A minibinder against a GH114 TIM-barrel protein

The starting design is a 94-residue minibinder with four helices, set against a glycoside-hydrolase family GH114 TIM-barrel domain-containing protein from Actinomycetota. Its N-terminal tail reaches into an acidic, aromatic pocket, while its helices meet a neighbouring surface patch and the target's N-terminal helix. All structures and effects described here come from computation, not from experiment.

Starting binder: RPRRELTKEEQEAQDQFKAAMKLFEELKDAGNLTLELAELFLKVIKAYRAEAVKKKFPEELIIGADVGLKEVEPVYEILKKHGKEEFRRVYAKR

Target: MRLTGLFLALALAVSGCAADATRPTTNVSAAAGTSSPAPEVSPQATTPLARIWKPTQGLSWQLQYVGALAATDAQVVDLDGVETTKAQVATLHAQGKKVICYFSAGSWENWRPDRKKFPKSAIGKKLDGWPDERWLDIRQLKRLMPIMSKRLDQCRDKGFDAVDPDNMDGYANAPTGFPLKSKHSLAYLKALAKAAHARGLAIGLKNALALLPKATSAVEFAVNEQCLQYHECGVYAGFVAAGKPVFHVEYSGTIAGICAARPAGFSTVRKHLNLDAWAQYC

Computed backbone of the complex, before any changes:
């Protein structure tokens, strides 16, 4: 039986049951996601340690990669690590915000200043839909980590609080030009996490959902794109139960539908696909 | 980076799956879900998942199916073990 016929049979079976309950009327209360006042931080520090930011659930977030950086009420801002200046980060800090440093960890971008540092043997096939990016052979940790460590140095030196290493899911995006498996992404994530933490930077798991069973303890947050569109947000249940936030973006659907369907503990925003300043919140 | 666009075939299959999940939620909330309907939802989602694997659909669609199964299975178990009254007490919205 074809899938279409099976779904049709389901719809017919349901039609026979619909007459039994015309009531009750339901009122759905949206959870009031008001951010509480930040807890008072004790000024006592017994050791001069660089403290890695521990993001909490319920923080509002913005990501903008296009146009002049616009004013926002969001508590967390995710920005391109190369194009963002130290002065811009300092301005956002003066507003009480935390700033996440975006870079691509899993792809080669043909416009980046360090593009010529990458070994040609590590540069694979084009990303589908992004003709100026190619998949990296993340199995070559010894060659990639010096390059990514310098990107982490830039994030630190500009004053960013965390990093958002993109394109960690090559194993799910074949053909990449390499026999990538989720274990290669996990090893790379752990290397990036160690390097970020040594620099006082928090790190997120960007998409790459197959890593969640083993990656949850290695990262401080997740960044998720489109889990409502794909009906996959439930994979974060263990991550959220561990008290860790998910910075979540959708590019389609109404804000009302998104807010009704998003899991508790998610920091959700509706954005244009191009990531200009436009945003909708719950 | 946003997820790649689905092919027409992939999008049609996902649209049907999402419509089934929406219908499941409506029946659950209304207290109108029978054991037989819950079994049919599980069968439909499993068949969708198997087709996605066979046709090498993007992993996102397979993950979505697995999430759907985890949403339906507890409701089915209550219907199976405790009947429609307990299902309504636990899940139906008033």
């Amino acid at each position: 039986m074809r899938l279409t016929g099976l779904f049709l049979a389901l719809a017919l079976a349901v039609s026979g049951c619909a007459a039994d309950a015309t009531r009750p009327t339901t009122n759905v209360s949206a959870a009031a996601g008001t951010s509480s006042p930040a807890p008072e931080v004790s000024p006592q520090a017994t050791t001069p340690l660089a403290r890695i930011w521990k993001p909490t659930q319920g923080l509002s977030w913005q990501l903008q990669y296009v146009g002049a950086l616009a004013a926002t009420d969001a508590q967390v801002v995710d920005l391109d690590g190369v194009e963002t200046t130290k002065a811009q980060v300092a301005t956002l800090h003066a507003q009480g915000k935390k700033v996440i440093c975006y870079f691509s960890a899993g792809s080669w971008e043909n416009w980046r200043p360090d593009r010529k540092k990458f070994p040609k043997s590590a540069i694979g096939k084009k990303l589908d839909g992004w003709p100026d990016e190619r998949w990296l052979d993340i199995r070559q940790l010894k060659r990639l980590m010096p390059i990514m460590s310098k990107r982490l140095d830039q994030c630190r030196d500009k004053g960013f609080d965390a990093v958002d290493p993109d394109n960690m899911d090559g194993y799910a995006n074949a053909p990449t030009g390499f026999p990538l498996k989720s274990k290669h992404s996990l090893a790379y994530l752990k290397a990036l996490a160690k390097a970020a933490h040594a620099r006082g930077l928090a790190i997120g798991l960007k998409n790459a959902l197959a890593l969640l069973p083993k990656a949850t303890s290695a990262v401080e947050f997740a960044v998720n794109e489109q889990c409502l569109q794909y009906h996959e947000c439930g994979v974060y249940a263990g991550f959220v139960a561990a008290g860790k936030p998910v910075f979540h973006v959708e590019y389609s659907g109404t804000i009302a539908g998104i807010c009704a369907a998003r899991p508790a503990g998610f920091s959700t925003v509706r954005k244009h696909l191009n990531l200009d300043a436009w945003a909708q919140y719950c | 980076r946003p997820r790649r666009e689905l092919t027409k075939e992939e999008q049609e299959a996902q649209d049907q799956f999402k419509a089934a999940m929406k219908l499941f939620e409506e029946l659950k909330d209304a207290g109108n879900l029978t054991l037989e309907l819950a079994e049919l939802f599980l069968k439909v989602i499993k068949a969708y998942r198997a087709e996605a694997v066979k046709k090498k659909f993007p992993e996102e669609l397979i993950i979505g199916a697995d999430v759907g199964l985890k949403e339906v299975e507890p409701v089915y178990e209550i219907l199976k073990k405790h009947g429609k009254e307990e299902f309504r007490r636990v899940y139906a919205k008033r």

In the binder's tail, Arg1 occupies the pocket, Pro2 rests on target Trp130, Tyr251 and Leu273, and Arg3 forms a salt bridge with target Glu232. Binder helices 1 and 3 flank target Tyr230 and His231, and helices 1 and 2 hold a hydrophobic stripe running from target Leu3 to Val14. Substitutions always refer to the binder, and each step is compared with the parent sequence, the best design up to that point.

Step 1 makes p.Leu6Met in the tail, p.Phe41Leu in helix 2 and p.Glu59Gln in helix 3, where the old residues touch target Tyr230, Leu10 and Ala172, respectively. Predicted binding is essentially unchanged, and the parent sequence stays. Each new side chain keeps the same partner, suggesting that these sites tolerate conservative changes. Elsewhere, binder Arg1 moves its salt bridge from target Asp169 to Glu133.

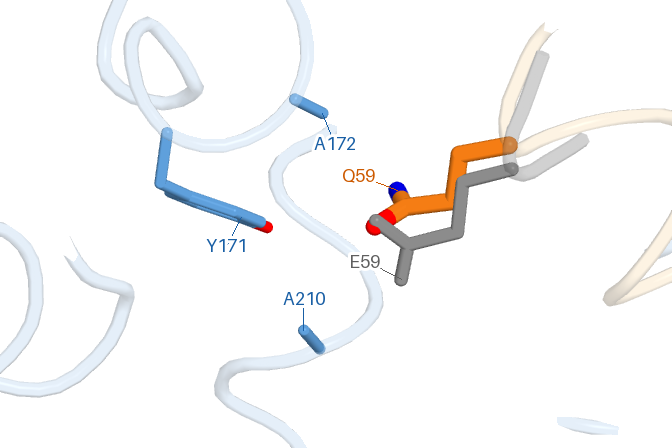
Binder p.Glu59Gln is shown near target Tyr171, Ala172 and Ala210, with the old side chain gray, the new one orange and target residues blue. These views use one predicted model apiece and draw its polar contacts as dashes; the discussion ignores those that don't recur across predictions.

Step 2 combines three loop substitutions, p.Arg1Gly, p.Asn32Phe and p.Arg94Lys. Binder Arg1 lies against target Leu127, Trp130, Trp135 and Asn167 and pairs with target Asp169, whereas the other two only graze the target. The set is predicted to diminish binding and is dropped. Gly1 retains just a backbone hydrogen bond to target Asp166, Phe32 reaches target Ala21, and Lys94 finds no lasting partner. The emptied pocket is the likeliest cause.

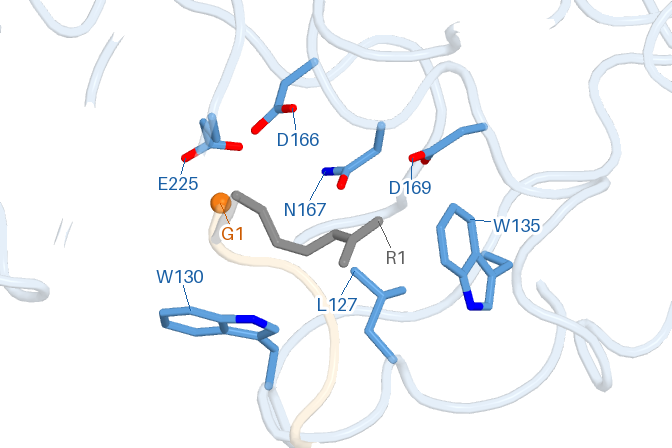
Binder p.Arg1Gly is shown among target Leu127, Trp130, Trp135, Asp166 and Asp169.

Step 3 introduces p.Arg4His in the tail, with p.Glu59Tyr and p.Gly68Tyr in helix 3. Binder Arg4 touches target Asp128, Glu59 touches target Ala172, and Gly68 brushes target His231. Predicted binding diminishes sharply, so the parent sequence stands. The variant cannot be placed reliably on the target, leaving no contacts to interpret. Crowding by a large ring in place of glycine is one possibility.

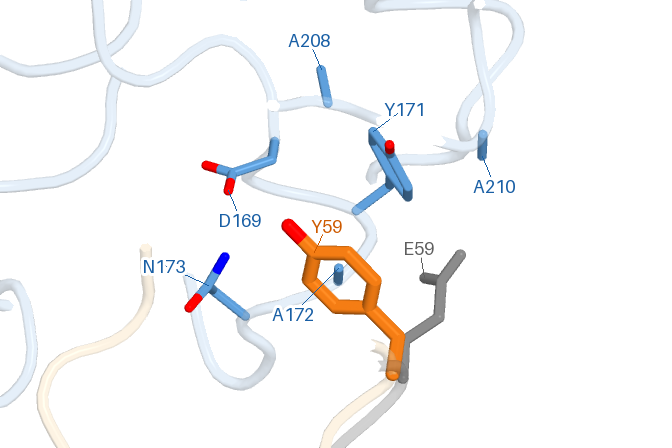
Binder p.Glu59Tyr is laid onto the parent sequence's pose, near target Tyr171, Ala172 and Asn173.

Step 4 makes p.Lys18Met and p.Met21Ile in helix 1, and p.Asn32Glu in the following loop. Binder Lys18 hydrogen-bonds to the backbone of target Gln229, Met21 rests on target His231, and Asn32 skims target Cys17. Together they are predicted to boost binding, and all three enter the parent sequence. Met18 gives up the hydrogen bond and joins Ile21 against target His231, while Glu32 remains peripheral. Better nonpolar cover for the histidine ring may explain the gain, though no substitution is tested alone.

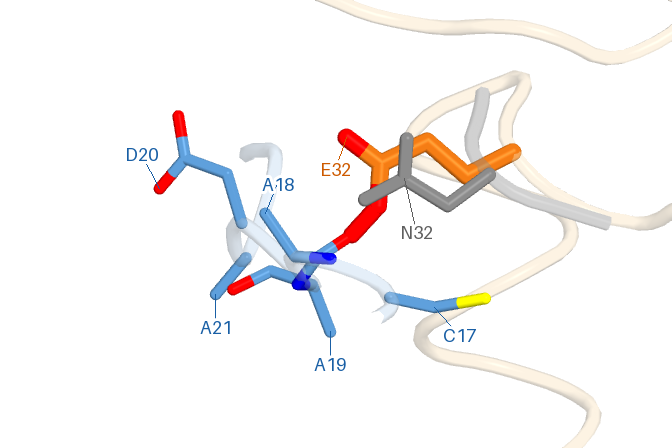
Binder p.Asn32Glu is shown beside target residues Cys17 to Ala21.

Step 5 tries p.Arg1Val, p.Leu27Ile in helix 1 and p.Gly64Ala in helix 3. Binder Arg1 fills the pocket, Leu27 meets target Val14, and Gly64 lightly contacts target Tyr230 to Glu232. This combination is predicted to diminish binding greatly and is discarded. Val1 keeps the backbone hydrogen bonds to target Asp166 and Glu225 but cannot form a salt bridge. Ile27 loses its contact, and Ala64 presses on target His231. Removing a positive side chain from an acidic pocket probably contributes.

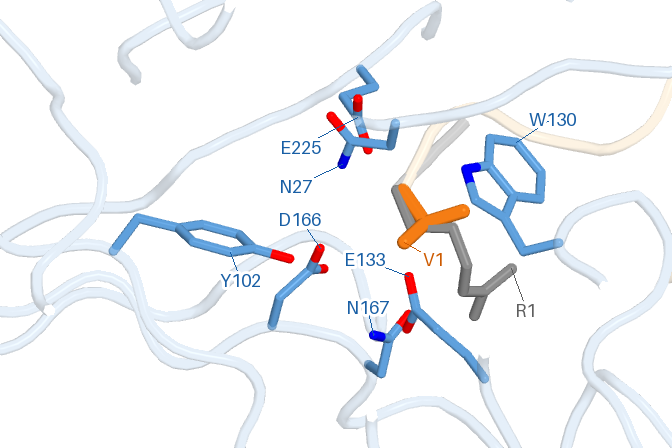
Binder p.Arg1Val is shown with target Trp130, Glu133, Asp166, Asn167 and Glu225.

Step 6 pairs p.Ala20His in helix 1 with p.Glu60Lys in helix 3. Binder Ala20 touches target Phe7, and Glu60 lies against target Tyr230 and Glu232. Modelled binding holds about level, and neither is kept. His20 adds contact with target Leu10, and Lys60 keeps only target Tyr230, from which binder Arg3 and Leu61 pull away. These gains and losses may cancel.

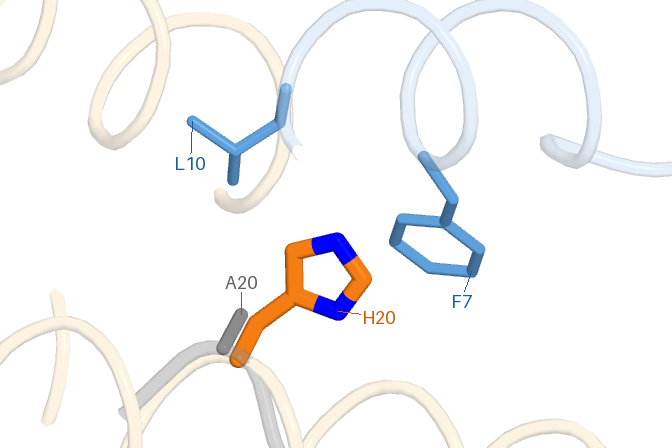
Binder p.Ala20His is shown next to target Phe7 and Leu10.

Step 7 makes p.Arg1Lys and p.Glu60Gln. In the parent sequence, Arg1 pairs with target Asp169, and Glu60 sits by target Tyr230 and Glu232. The pair is predicted to boost binding and is carried forward. Lys1 still lies against target Leu127 and Trp130, but its salt bridge is to target Glu133, and its backbone gains a hydrogen bond to target Asn207. Gln60 keeps target Tyr230. Lysine may fit the pocket better, and a neutral amide may relieve repulsion from target Glu232, but their shares cannot be separated.

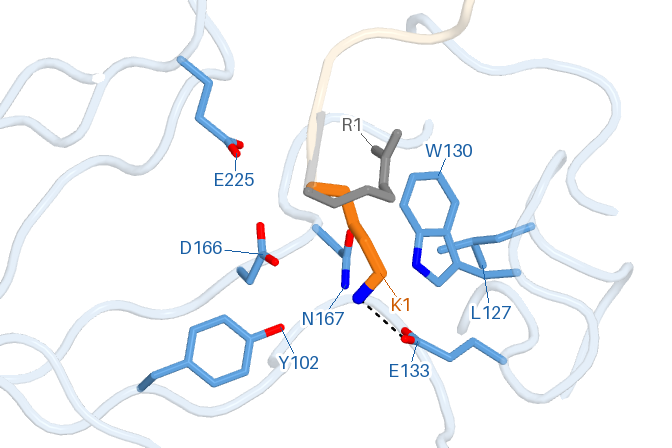
Binder p.Arg1Lys is shown among target Leu127, Trp130, Glu133, Asp166 and Glu225.

Step 8 brings in p.Leu27Gly, p.Phe41His and, in helix 4, p.Arg89Glu. Binder Leu27 and Phe41 touch target Val14 and Leu10, respectively, while Arg89 has no consistent partner. Little changes in predicted binding, and the parent sequence is retained. Gly27 loses its contact, His41 still meets target Leu10, and Glu89 stays free. This end of the hydrophobic stripe appears forgiving.

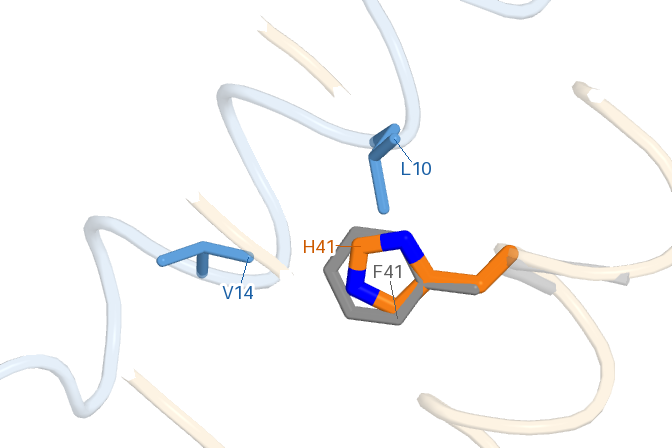
Binder p.Phe41His is shown with target Leu10 and Val14.

Step 9 places p.Lys43Trp in helix 2 and p.Ile63Tyr in helix 3. Binder Lys43 just reaches target Leu6, and Ile63 nestles against target Leu209 and Glu232. Binding is predicted to diminish, so both are left behind. Trp43 lies on target Met1 and Leu6, while Tyr63 touches target Leu209 and Val235 and hydrogen-bonds to the backbone of target Ala210. These added contacts do not explain the decline.

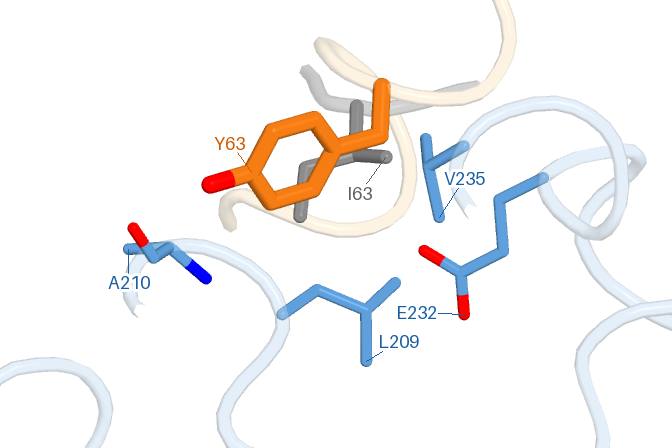
Binder p.Ile63Tyr is shown with target Leu209, Ala210, Glu232 and Val235.

Step 10 combines p.Gln14Tyr in helix 1 with p.Gln60Lys. Binder Gln14 hydrogen-bonds to the backbone of target Gln229, and Gln60 rests on target Tyr230. The prediction is diminished binding, and the parent sequence stays. Tyr14 keeps that bond and adds one to the backbone of target His231, and both new residues touch target Tyr230. However, binder Lys1 loses its bond to target Asn207 and binder Tyr48 leaves target Phe7, so local gains may come at the expense of the wider fit.

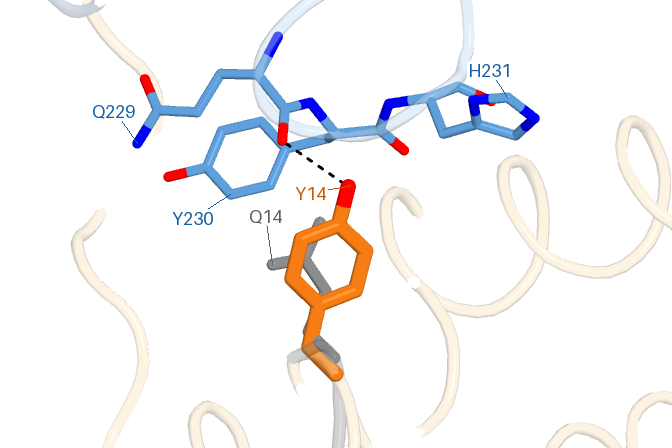
Binder p.Gln14Tyr is shown beside target Gln229, Tyr230 and His231.

Step 11 makes p.Lys1Ile, p.Tyr48Glu in helix 2 and p.Gln60Phe. Binder Lys1 pairs with target Glu133, Tyr48 covers target Leu3 and Phe7, and Gln60 meets target Tyr230. These substitutions are predicted to diminish binding severely and are not kept. Ile1 lacks both the salt bridge and the bond to target Asn207, Glu48 only grazes target Leu3, and Phe60 stays on target Tyr230. Losing charge in the pocket and adding it beside a hydrophobic surface could both be costly.

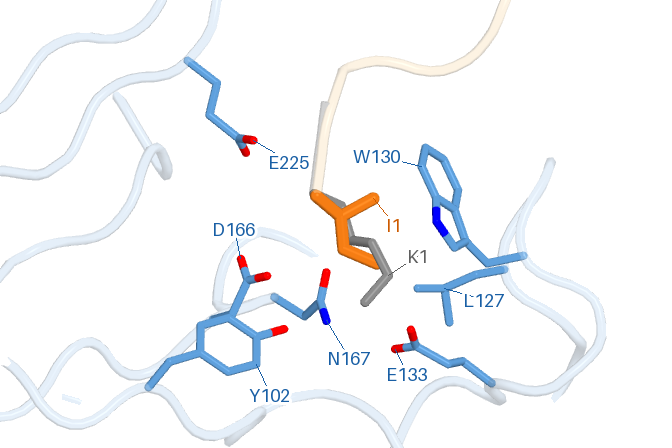
Binder p.Lys1Ile is shown among target Trp130, Glu133, Asp166, Asn167 and Glu225.

Step 12 joins p.Gln16Glu and p.Glu25Ile, both in helix 1, with p.Gly68Tyr. Binder Gln16 touches target Phe7, while Glu25 and Gly68 sit at the fringe of target His231. Computed binding diminishes steeply, and the set is dropped. Glu16 keeps its partner, Ile25 has none, and Tyr68 makes only glancing contact. Binder Phe17 and Ile21 both come off target His231, suggesting that the substitutions disrupt the packing around that ring.

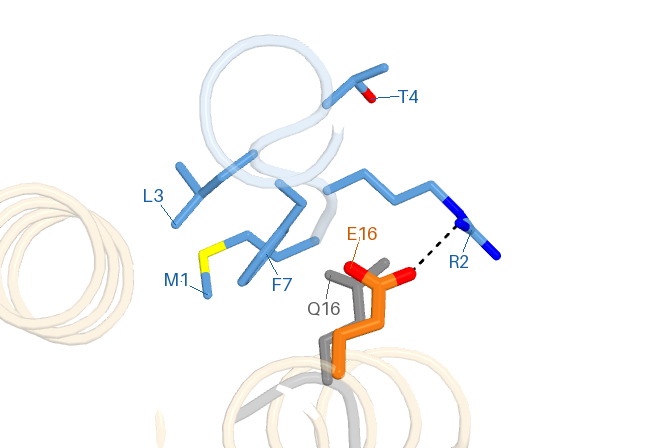
Binder p.Gln16Glu is shown near target Leu3, Thr4 and Phe7.

Step 13 tries p.Gln16Trp, p.Gln60Ile and, near the C-terminus, p.Lys93Ile. The old residues touch target Phe7, Tyr230 and, faintly, Ala30, respectively. Binding is predicted to diminish greatly, leaving the parent sequence in place. Trp16 stays on target Phe7, Ile60 meets target Tyr230 and Glu232, and Ile93 is unengaged. Binder Lys1 loses its bond to target Asn207, but the contacts hardly account for so large a fall.

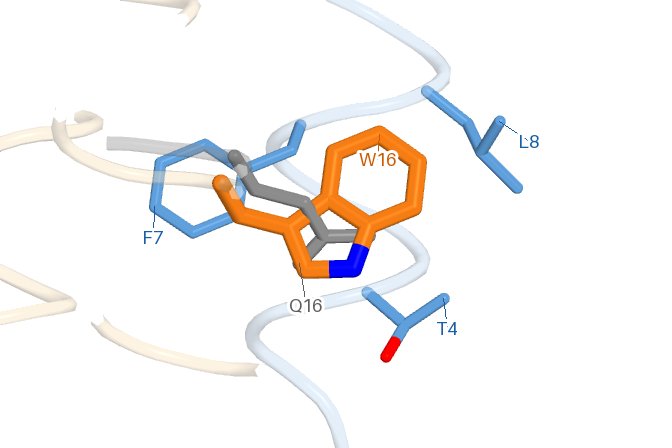
Binder p.Gln16Trp is shown with target Thr4, Phe7 and Leu8.

Step 14 pairs p.Gln16Asn with p.Tyr48Trp. Both old residues contact target Phe7, and Tyr48 also covers target Leu3. Predicted binding is about the same, so neither is adopted. The binder shifts, with Asn16 skimming target Leu12, Trp48 making no stable contact, and binder Ala20 and Val44 leaving target Phe7. This particular grip on the target's N-terminal helix may therefore be dispensable.

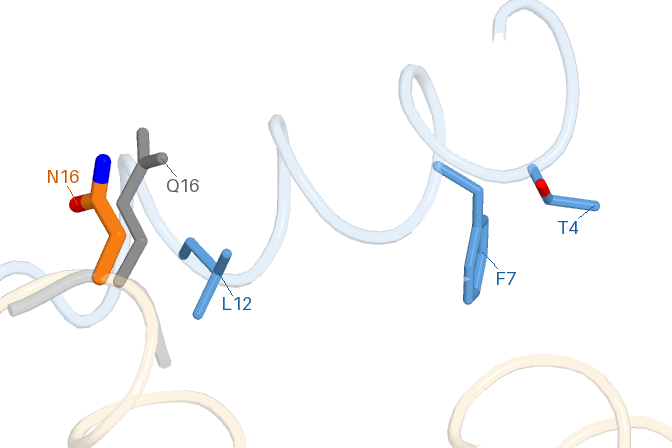
Binder p.Gln16Asn is shown with target Thr4, Phe7 and Leu12.

Step 15 makes p.Phe41Tyr and p.Glu51Phe in helix 2, along with p.Gln60Asp. The old residues lie on target Leu10, Leu3 and Tyr230, respectively. The trio is predicted to diminish binding and is set aside. Those contacts persist, but Asp60 puts a negative charge close to target Glu232, and the binder's tail loses its bond to target Asn207 and its packing against target Gln226. Repulsion between the carboxylates is a plausible contributor.

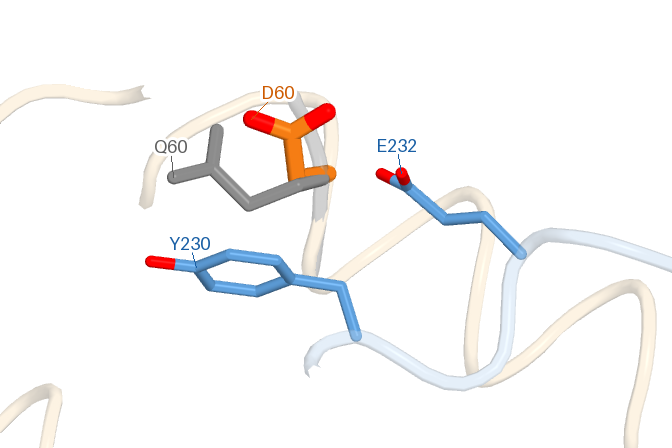
Binder p.Gln60Asp is shown beside target Tyr230 and Glu232.

The best design overall comes from step 7 and carries p.Arg1Lys, p.Lys18Met, p.Met21Ile, p.Asn32Glu and p.Glu60Gln. Together these are predicted to boost binding greatly over the start, and the interface is modelled with confidence.

Final binder: KPRRELTKEEQEAQDQFMAAIKLFEELKDAGELTLELAELFLKVIKAYRAEAVKKKFPEQLIIGADVGLKEVEPVYEILKKHGKEEFRRVYAKR

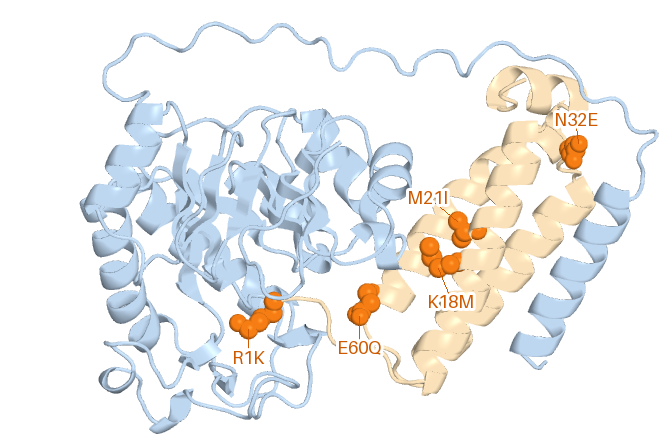
The final complex is shown with the target pale blue, the binder pale orange and the side chains that differ from the start as orange spheres.

Against this target, the predictions favor a long, positively charged side chain at binder position 1, with lysine reaching target Glu133 in the best design and binder Pro2 and Arg3 securing the tail. They favor nonpolar residues at binder positions 17, 18, 21 and 67 around target His231, and neutral, polar glutamine at binder position 60 beside target Tyr230. The mostly hydrophobic face holding the target's N-terminal helix looks more tolerant, notably at binder positions 27 and 41.

The predictions disfavor an uncharged side chain at binder position 1, acidic or bulky hydrophobic residues at 60, and tyrosine in place of glycine at 68. Larger aromatics at binder positions 14, 43 and 63 add contacts yet accompany weaker predicted binding. Because every step changes several residues, each of these preferences is inferred from combinations.